# Shaping a nanobody against a FeoA-like protein

Our target was a ferrous iron transporter FeoA-like domain-containing protein from Sphingomonadales: MSPTKASLPVRLDELPLKSPARIASIEWAALVPAEARRLRELGFDEGMAIETLHSGSMLGRDPIACRVGRMTIALRRAAASAIMVEPT

Our starting binder was this nanobody: EVQLLESGGGEVQPGGSLRLSCAASGFTFSSYFMSWYRQAPGKQREWVSVILDDGSTLYAESVKGRFTISRDNAKNTLYLQMSSLRAEDTAVYYCTSKDTILLLDDDGADYWGQGTLVTVKP

Predicted complex (target, then binder):
Amino acid sequence: MSPTKASLPVRLDELPLKSPARIASIEWAALVPAEARRLRELGFDEGMAIETLHSGSMLGRDPIACRVGRMTIALRRAAASAIMVEPT
Amino acid sequence: EVQLLESGGGEVQPGGSLRLSCAASGFTFSSYFMSWYRQAPGKQREWVSVILDDGSTLYAESVKGRFTISRDNAKNTLYLQMSSLRAEDTAVYYCTSKDTILLLDDDGADYWGQGTLVTVKP
Repeated sequence: MSPTKASLPVRLDELPLKSPARIASIEWAALVPAEARRLRELGFDEGMAIETLHSGSMLGRDPIACRVGRMTIALRRAAASAIMVEPT
Repeated sequence: EVQLLESGGGEVQPGGSLRLSCAASGFTFSSYFMSWYRQAPGKQREWVSVILDDGSTLYAESVKGRFTISRDNAKNTLYLQMSSLRAEDTAVYYCTSKDTILLLDDDGADYWGQGTLVTVKP
């Protein structure tokens, strides 16, 4: 049962910087196959803690840097948009 | 087979500028993420900047606005234009590459150059 103000999932590329969240779902079919393979190798899965540390302009299509568990990674925005997160 | 060769390091006064280059061979340069890392004496290696295969860029907060990463896919060359240099920028700078998502932690790239030393006089 979610609280009254449920934390609706948002795309990772829309998550504000330094906002703790949890991976809600990953649209694996939307990822380039090499990216999907790499994210699986890194252990990306539902429930992992995540936050965005660095972000560029959305208009410039700049990538983001995020912390997932103890890892810090850089993602292109298209890949980040396939990852839905719930603010915690 | 894969080679990353950095150049352009040297001594510079505070506030000065340097341009680092990295000549790459042995892989399809245009399909790779390219990054710069640096390691100051006695410190852990740290990520400086990345440029993706589509030309989009991201910078560590400590260099944002002062450093510009770029690539020339026709020449298989990565660049780092460094300006407003500070003593804290003194480090060995490494060219790196990764074919997909990059771990920014200090061992996340597939290939590493030998490094080029940048010294900013105190």

At the site, the binder's CDR3 lay along the target strand from Met71 to Leu75, beside a helix bearing Glu35, Arg38, Leu39 and Leu42. CDR1 and CDR2 met target Arg76, and CDR2 also covered target His54, Ser55 and Pro63. Numbering is sequential along each chain.

Every structure and binding outcome here was computed rather than measured. Each design swapped binder residues in the best sequence so far, which I'll call the parent sequence.

## 1. Leucine 103 to glutamate

Let's begin in CDR3, where Leu103 rested against target Leu42, Met71 and Ile73. The prediction was that glutamate might render the binder more potent, and the swap was kept. Glu103 still touched target Met71 and Ile73 but left Leu42, so the contacts didn't explain the gain.

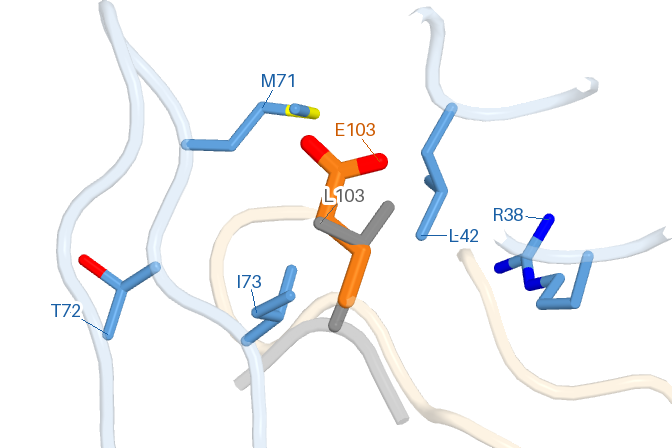
Leucine 103 (gray) to glutamate (orange), with target Arg38, Leu42, Met71 and Ile73 in blue. In every panel, a dashed line is a polar contact in that particular model; the description keeps to bonds found in a majority of the models.

## 2. Phenylalanine 33 to leucine

In CDR1, Phe33 leaned on target Arg76. The binder bearing leucine was predicted to engage less tightly than the parent sequence and was dropped. Leu33 only grazed that arginine, and several CDR3 contacts disappeared, although Glu103 gained a salt bridge to target Arg38. An aromatic face probably suited arginine's flat, charged group better.

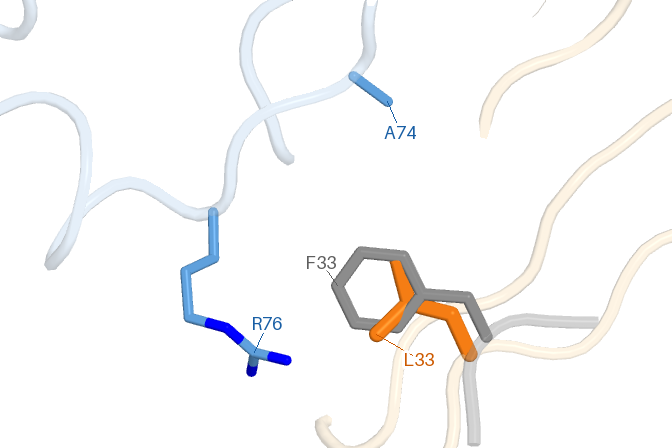
Phenylalanine 33 to leucine, beside target Ala74 and Arg76.

## 3. Isoleucine 101 to tryptophan

Ile101 in CDR3 nestled among target Glu35, Arg38, Leu39 and Leu75, its backbone hydrogen-bonded to Arg38. Tryptophan versus the parent sequence: the predicted advantage stayed with the parent. Trp101 reached target Ala74 but lost Glu35 and the hydrogen bond, suggesting it was too bulky to sit the same way.

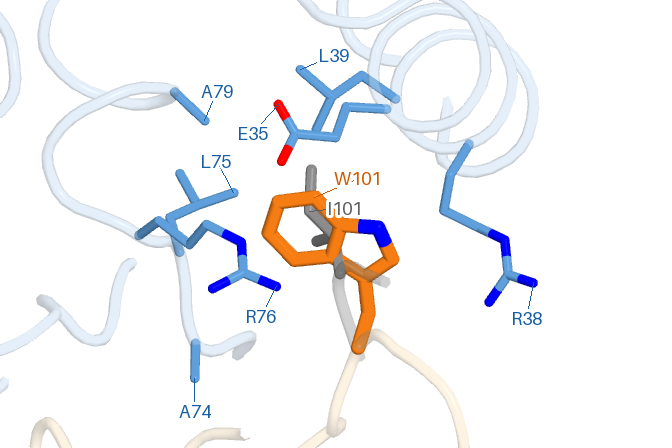
Isoleucine 101 to tryptophan, among target Glu35, Arg38, Leu39 and Leu75.

## 4. Phenylalanine 33 to asparagine, serine 56 to threonine, threonine 100 to serine

These swaps spanned all three loops: Phe33 touched target Arg76, Ser56 target Asp62 and Pro63, and Thr100 target Arg38. Were they adopted, the predicted hold would be far weaker, so they were discarded. No reliable pose emerged. Losing the ring may have contributed, but we couldn't separate the swaps.

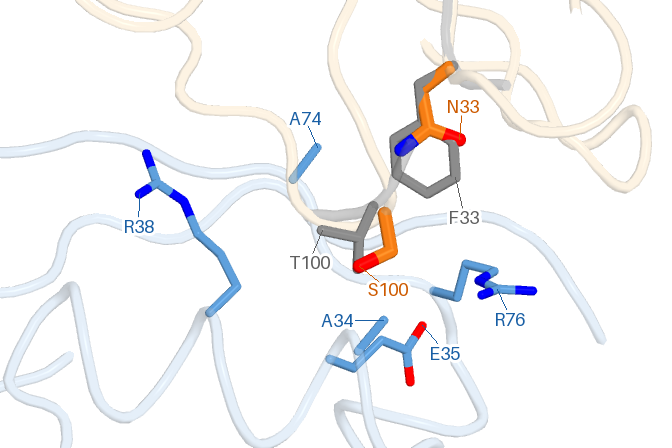
Threonine 100 to serine and phenylalanine 33 to asparagine, with target Arg38 and Arg76.

## 5. Aspartate 53 to threonine

Asp53 in CDR2 formed a salt bridge with target Arg76. The computed verdict on threonine was reduced binding, and the parent sequence stood. Thr53 found no lasting contact, presumably because a neutral side chain couldn't replace the charge pairing.

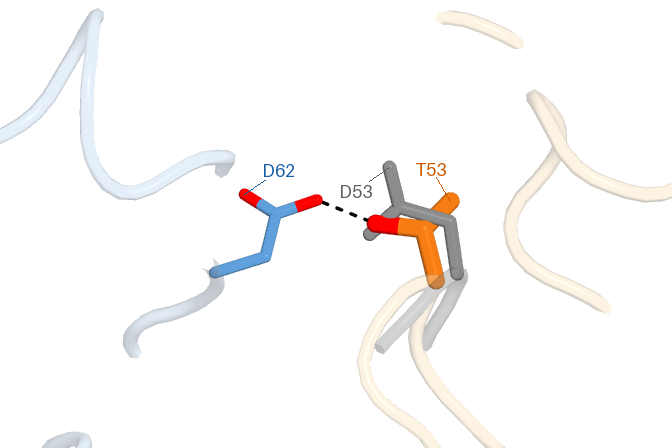
Aspartate 53 to threonine near target Asp62, with the old binder laid onto the new pose.

## 6. Phenylalanine 33 to methionine, leucine 52 to phenylalanine, threonine 57 to valine

Phe33 and CDR2's Leu52 both met target Arg76. Leu52 also covered target Pro63, while Thr57 skimmed target Gly56, Ser57 and Pro63. This design showed a predicted loss in affinity and was set aside. Phe52 added target Ala74 and Leu75, but Met33 let go of target Arg76, and Ile101 lost its backbone hydrogen bond. Those losses may have outweighed the extra packing.

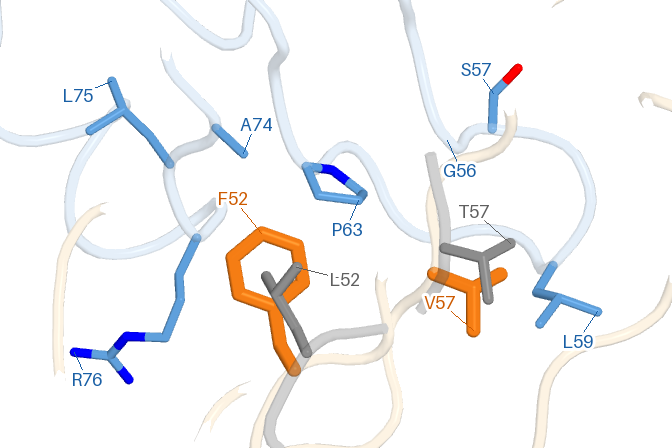
Leucine 52 to phenylalanine and threonine 57 to valine, with target Gly56, Pro63 and Arg76.

## 7. Leucine 52 to phenylalanine, glycine 108 to alanine

Leu52 lay against target Pro63 and Arg76, while CDR3's Gly108 brushed target Arg38. Modelling suggested the pair might render the binder less potent, so neither was kept. Ala108 remained peripheral. Phe52 again spread onto target Ala74 and Leu75, and Ile101 again lost its hydrogen bond, hinting that the larger ring disturbed CDR3.

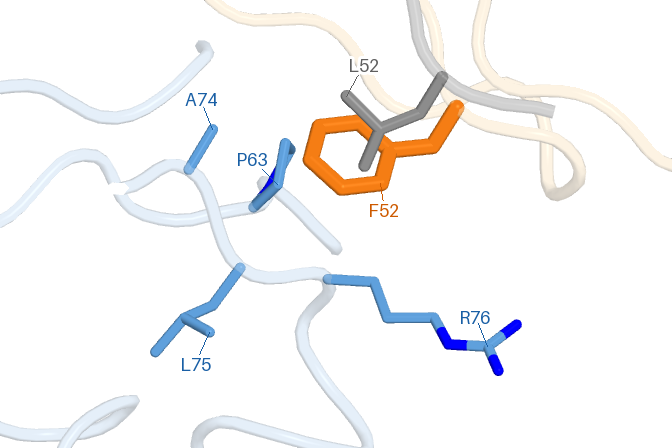
Leucine 52 to phenylalanine, against target Pro63, Ala74, Leu75 and Arg76.

## 8. Threonine 100 to arginine

Thr100 in CDR3 rested on Arg38 of the target helix. The binder bearing arginine was expected to engage far less tightly and was rejected. It had no dependable pose, but crowding and repulsion between the arginines were plausible causes.

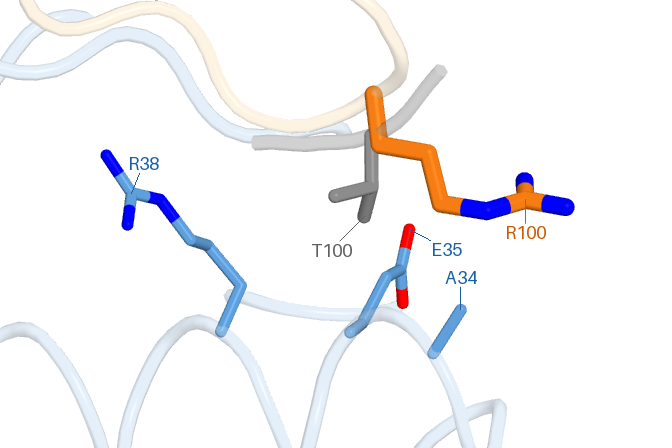
Threonine 100 to arginine, near target Ala34, Glu35 and Arg38.

## 9. Tyrosine 59 to lysine, glycine 108 to alanine

Out at the rim, CDR2's Tyr59 grazed target Gly56, and Gly108 grazed target Arg38. Against the parent sequence, the predicted advantage went to this design, which replaced it. Lys59 just reached target His54, and Ala108 just reached target Arg38. Such faint contacts offered no explanation.

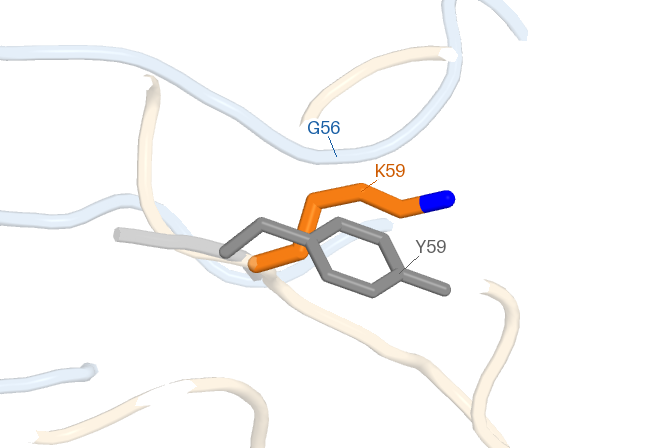
Tyrosine 59 to lysine, near target Gly56.

## 10. Lysine 98 to histidine, aspartate 105 to glycine

In CDR3, Lys98 sat near the like charge of target Arg38, and Asp105 skimmed target Arg70, Met71 and Thr72. With both swaps, the target was predicted to be held far more weakly, so the parent sequence stayed. His98 made no stable contact, Gly105 brushed target Thr72, Ile101 lost its hydrogen bond, and Glu103 left target Met71. Perhaps the original residues helped shape the loop.

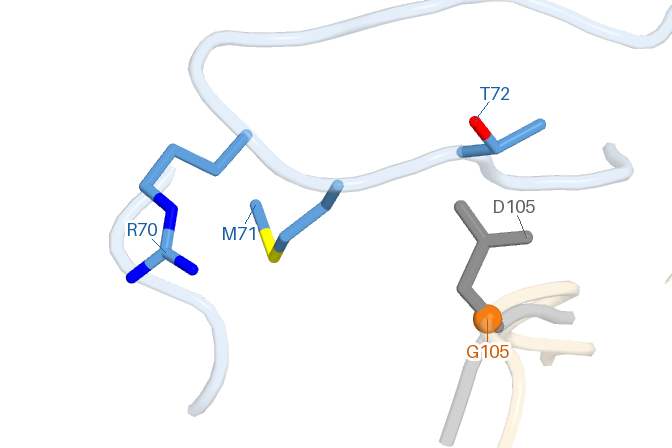
Aspartate 105 to glycine, beside target Arg70, Met71 and Thr72.

## 11. Leucine 58 to phenylalanine, leucine 102 to alanine

CDR2's Leu58 covered target His54, Ser55, Pro63, Ala65 and Ala74, whereas CDR3's Leu102 lightly touched the target strand. The modelled verdict was greatly reduced binding, and both swaps were dropped. No convincing pose appeared. A ring might have crowded Leu58's patch, though either swap could have been responsible.

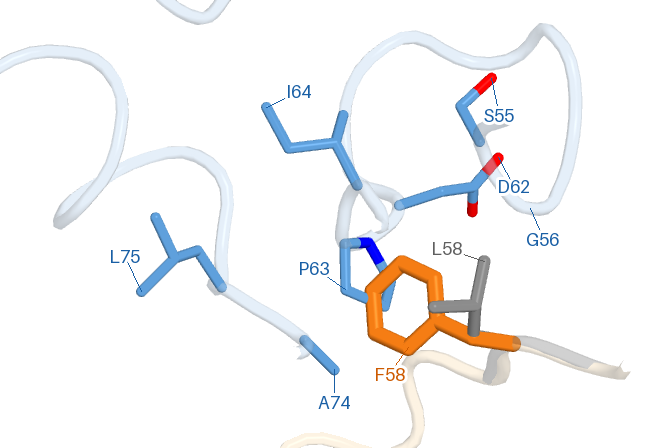
Leucine 58 to phenylalanine, laid onto the earlier design's pose near target Ser55, Pro63 and Ala74.

## 12. Leucine 102 to phenylalanine

Leu102 made only glancing contact with target Thr72, Ile73 and Ala74. Phenylalanine brought essentially no change in predicted affinity, and the parent sequence remained. Phe102 brushed the same residues plus target Arg38, so it probably buried little extra surface.

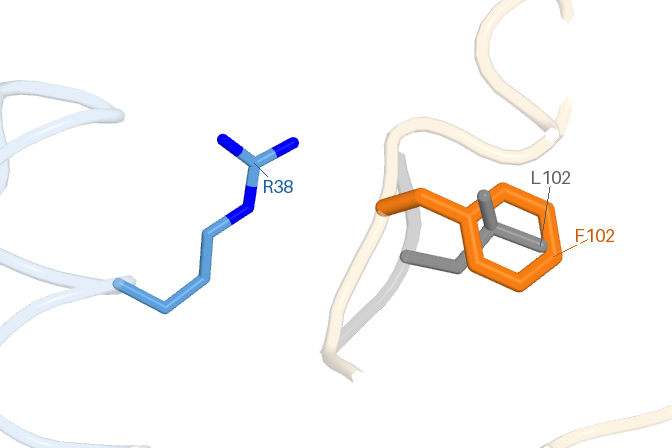
Leucine 102 to phenylalanine, near target Arg38.

## 13. Isoleucine 101 to lysine

Recall that Ile101 sat among target Glu35, Arg38, Leu39 and Leu75. Lysine was predicted to render the binder far less potent and was discarded. Without a trustworthy pose, we could only infer that a charge was unwelcome between those leucines.

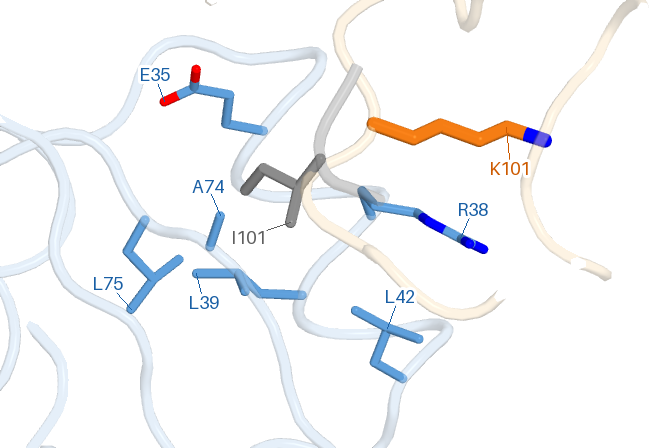
Isoleucine 101 to lysine, laid onto the earlier design's pose among target Arg38, Leu39 and Leu75.

## 14. Phenylalanine 33 to tyrosine, lysine 59 to histidine, leucine 102 to phenylalanine

Phe33 leaned on target Arg76, Lys59 grazed target His54, and Leu102 skimmed the target strand. The binder bearing all three swaps was predicted to engage more tightly and became the parent sequence. Tyr33 hydrogen-bonded to target Arg76, while His59 and Phe102 stayed marginal. Binder Lys64 gained a hydrogen bond to target Ser55's backbone, and Glu103 reached target Arg38 and Leu42. Keeping a ring while adding a hydroxyl was a plausible benefit, but tyrosine was never tested alone.

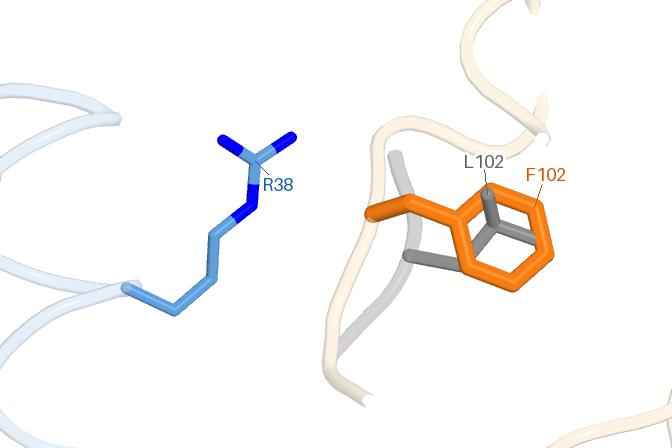
Leucine 102 to phenylalanine, shown with target Arg38.

## 15. Aspartate 54 to alanine, alanine 108 to glycine

CDR2's Asp54 formed a salt bridge with target Arg76 but also sat near negatively charged target Asp62. Ala108 had no lasting contact. With both swaps, the target was expected to be held more tightly, and they were carried forward. Ala54 only brushed target Arg76, Gly108 stayed clear, and Glu103 lost its newly gained contacts. Relieving the repulsion may have been worth more than the salt bridge.

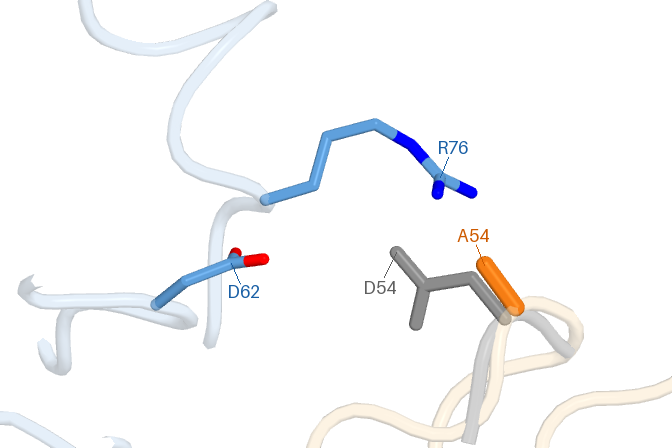
Aspartate 54 to alanine, with target Asp62 and Arg76.

## 16. Phenylalanine 29 to isoleucine, alanine 54 to aspartate, glutamate 103 to leucine

CDR1's Phe29 lay off the interface, Ala54 grazed target Arg76, and Glu103 rested on target Met71. The computed verdict was sharply reduced binding, and the parent sequence stood. Ile29 made no stable contact, Asp54 regained both its salt bridge and its repulsion, and Leu103 recovered target Leu42. The loss was consistent with designs 1 and 15, though Ile29 might also have altered CDR1.

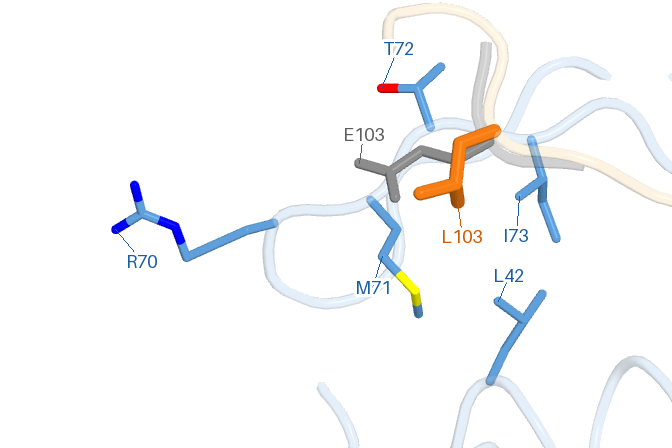
Glutamate 103 to leucine, beside target Leu42, Met71 and Ile73.

## 17. Aspartate 53 to serine, serine 56 to arginine

Asp53 paired with target Arg76, and Ser56 touched target Asp62. This design showed a large predicted loss in affinity and was rejected. Its pose was uncertain. As in design 5, removing the negative charge probably hurt, and the bulky arginine may have added to the cost.

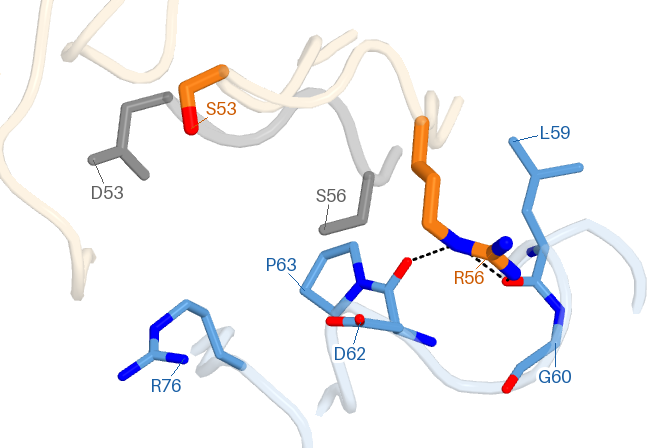
Serine 56 to arginine and aspartate 53 to serine, near target Asp62, Pro63 and Arg76.

## 18. Leucine 58 to threonine, isoleucine 101 to methionine

Leu58 covered target His54, Ser55, Pro63 and Ala65, while Ile101 met target Glu35, Arg38, Leu39 and Ile73. The prediction was that these swaps might render the binder far less potent, and neither was kept. No reliable pose emerged, perhaps because two hydrophobic anchors changed at once.

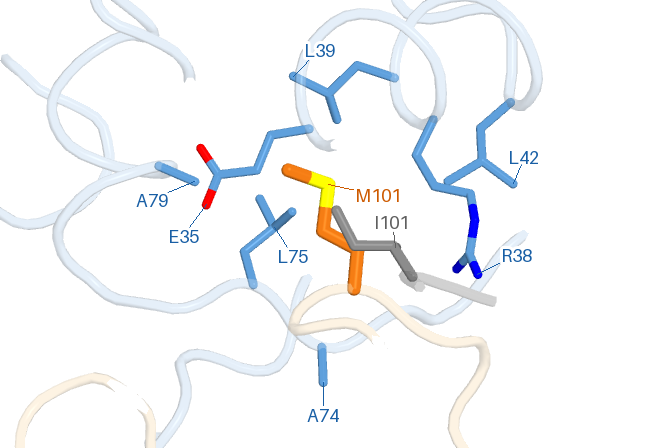
Isoleucine 101 to methionine, among target Glu35, Arg38, Leu39 and Leu75.

## What this target wants

Design 15 was the overall best, with a confidently modelled interface and far better predicted binding than the start. It carried Tyr33, Ala54, His59, Phe102 and Glu103: EVQLLESGGGEVQPGGSLRLSCAASGFTFSSYYMSWYRQAPGKQREWVSVILDAGSTLHAESVKGRFTISRDNAKNTLYLQMSSLRAEDTAVYYCTSKDTIFELDDDGADYWGQGTLVTVKP

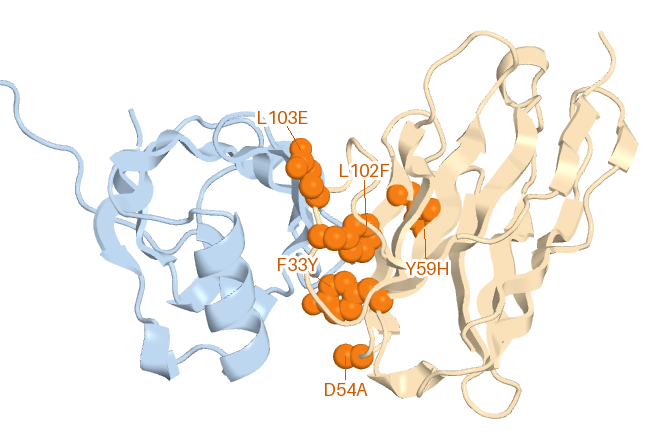
The final complex, with the target pale blue, the binder pale orange and side chains differing from the start as orange spheres.

So what should you take away? Around target Arg76, the predictions favored an aromatic residue at binder position 33, leucine at 52 and a negative charge at 53. In the final design, Tyr33 hydrogen-bonded to both target Arg76 and Glu35, and position 54 was small and neutral, avoiding an acid beside target Asp62.

They also favored branched hydrophobic anchors: Leu58 over target Pro63, and Ile101 between helix and strand. CDR3 was further held by backbone hydrogen bonds from Ile101 to target Arg38 and from Leu104 to target Thr72. Glutamate was preferred to leucine at 103, for unclear reasons, while 102 accepted leucine or phenylalanine.

Finally, the predictions argued against arginine at binder position 100, bulk or positive charge at 101, probably a ring at 52, and replacing Lys98 and Asp105 together.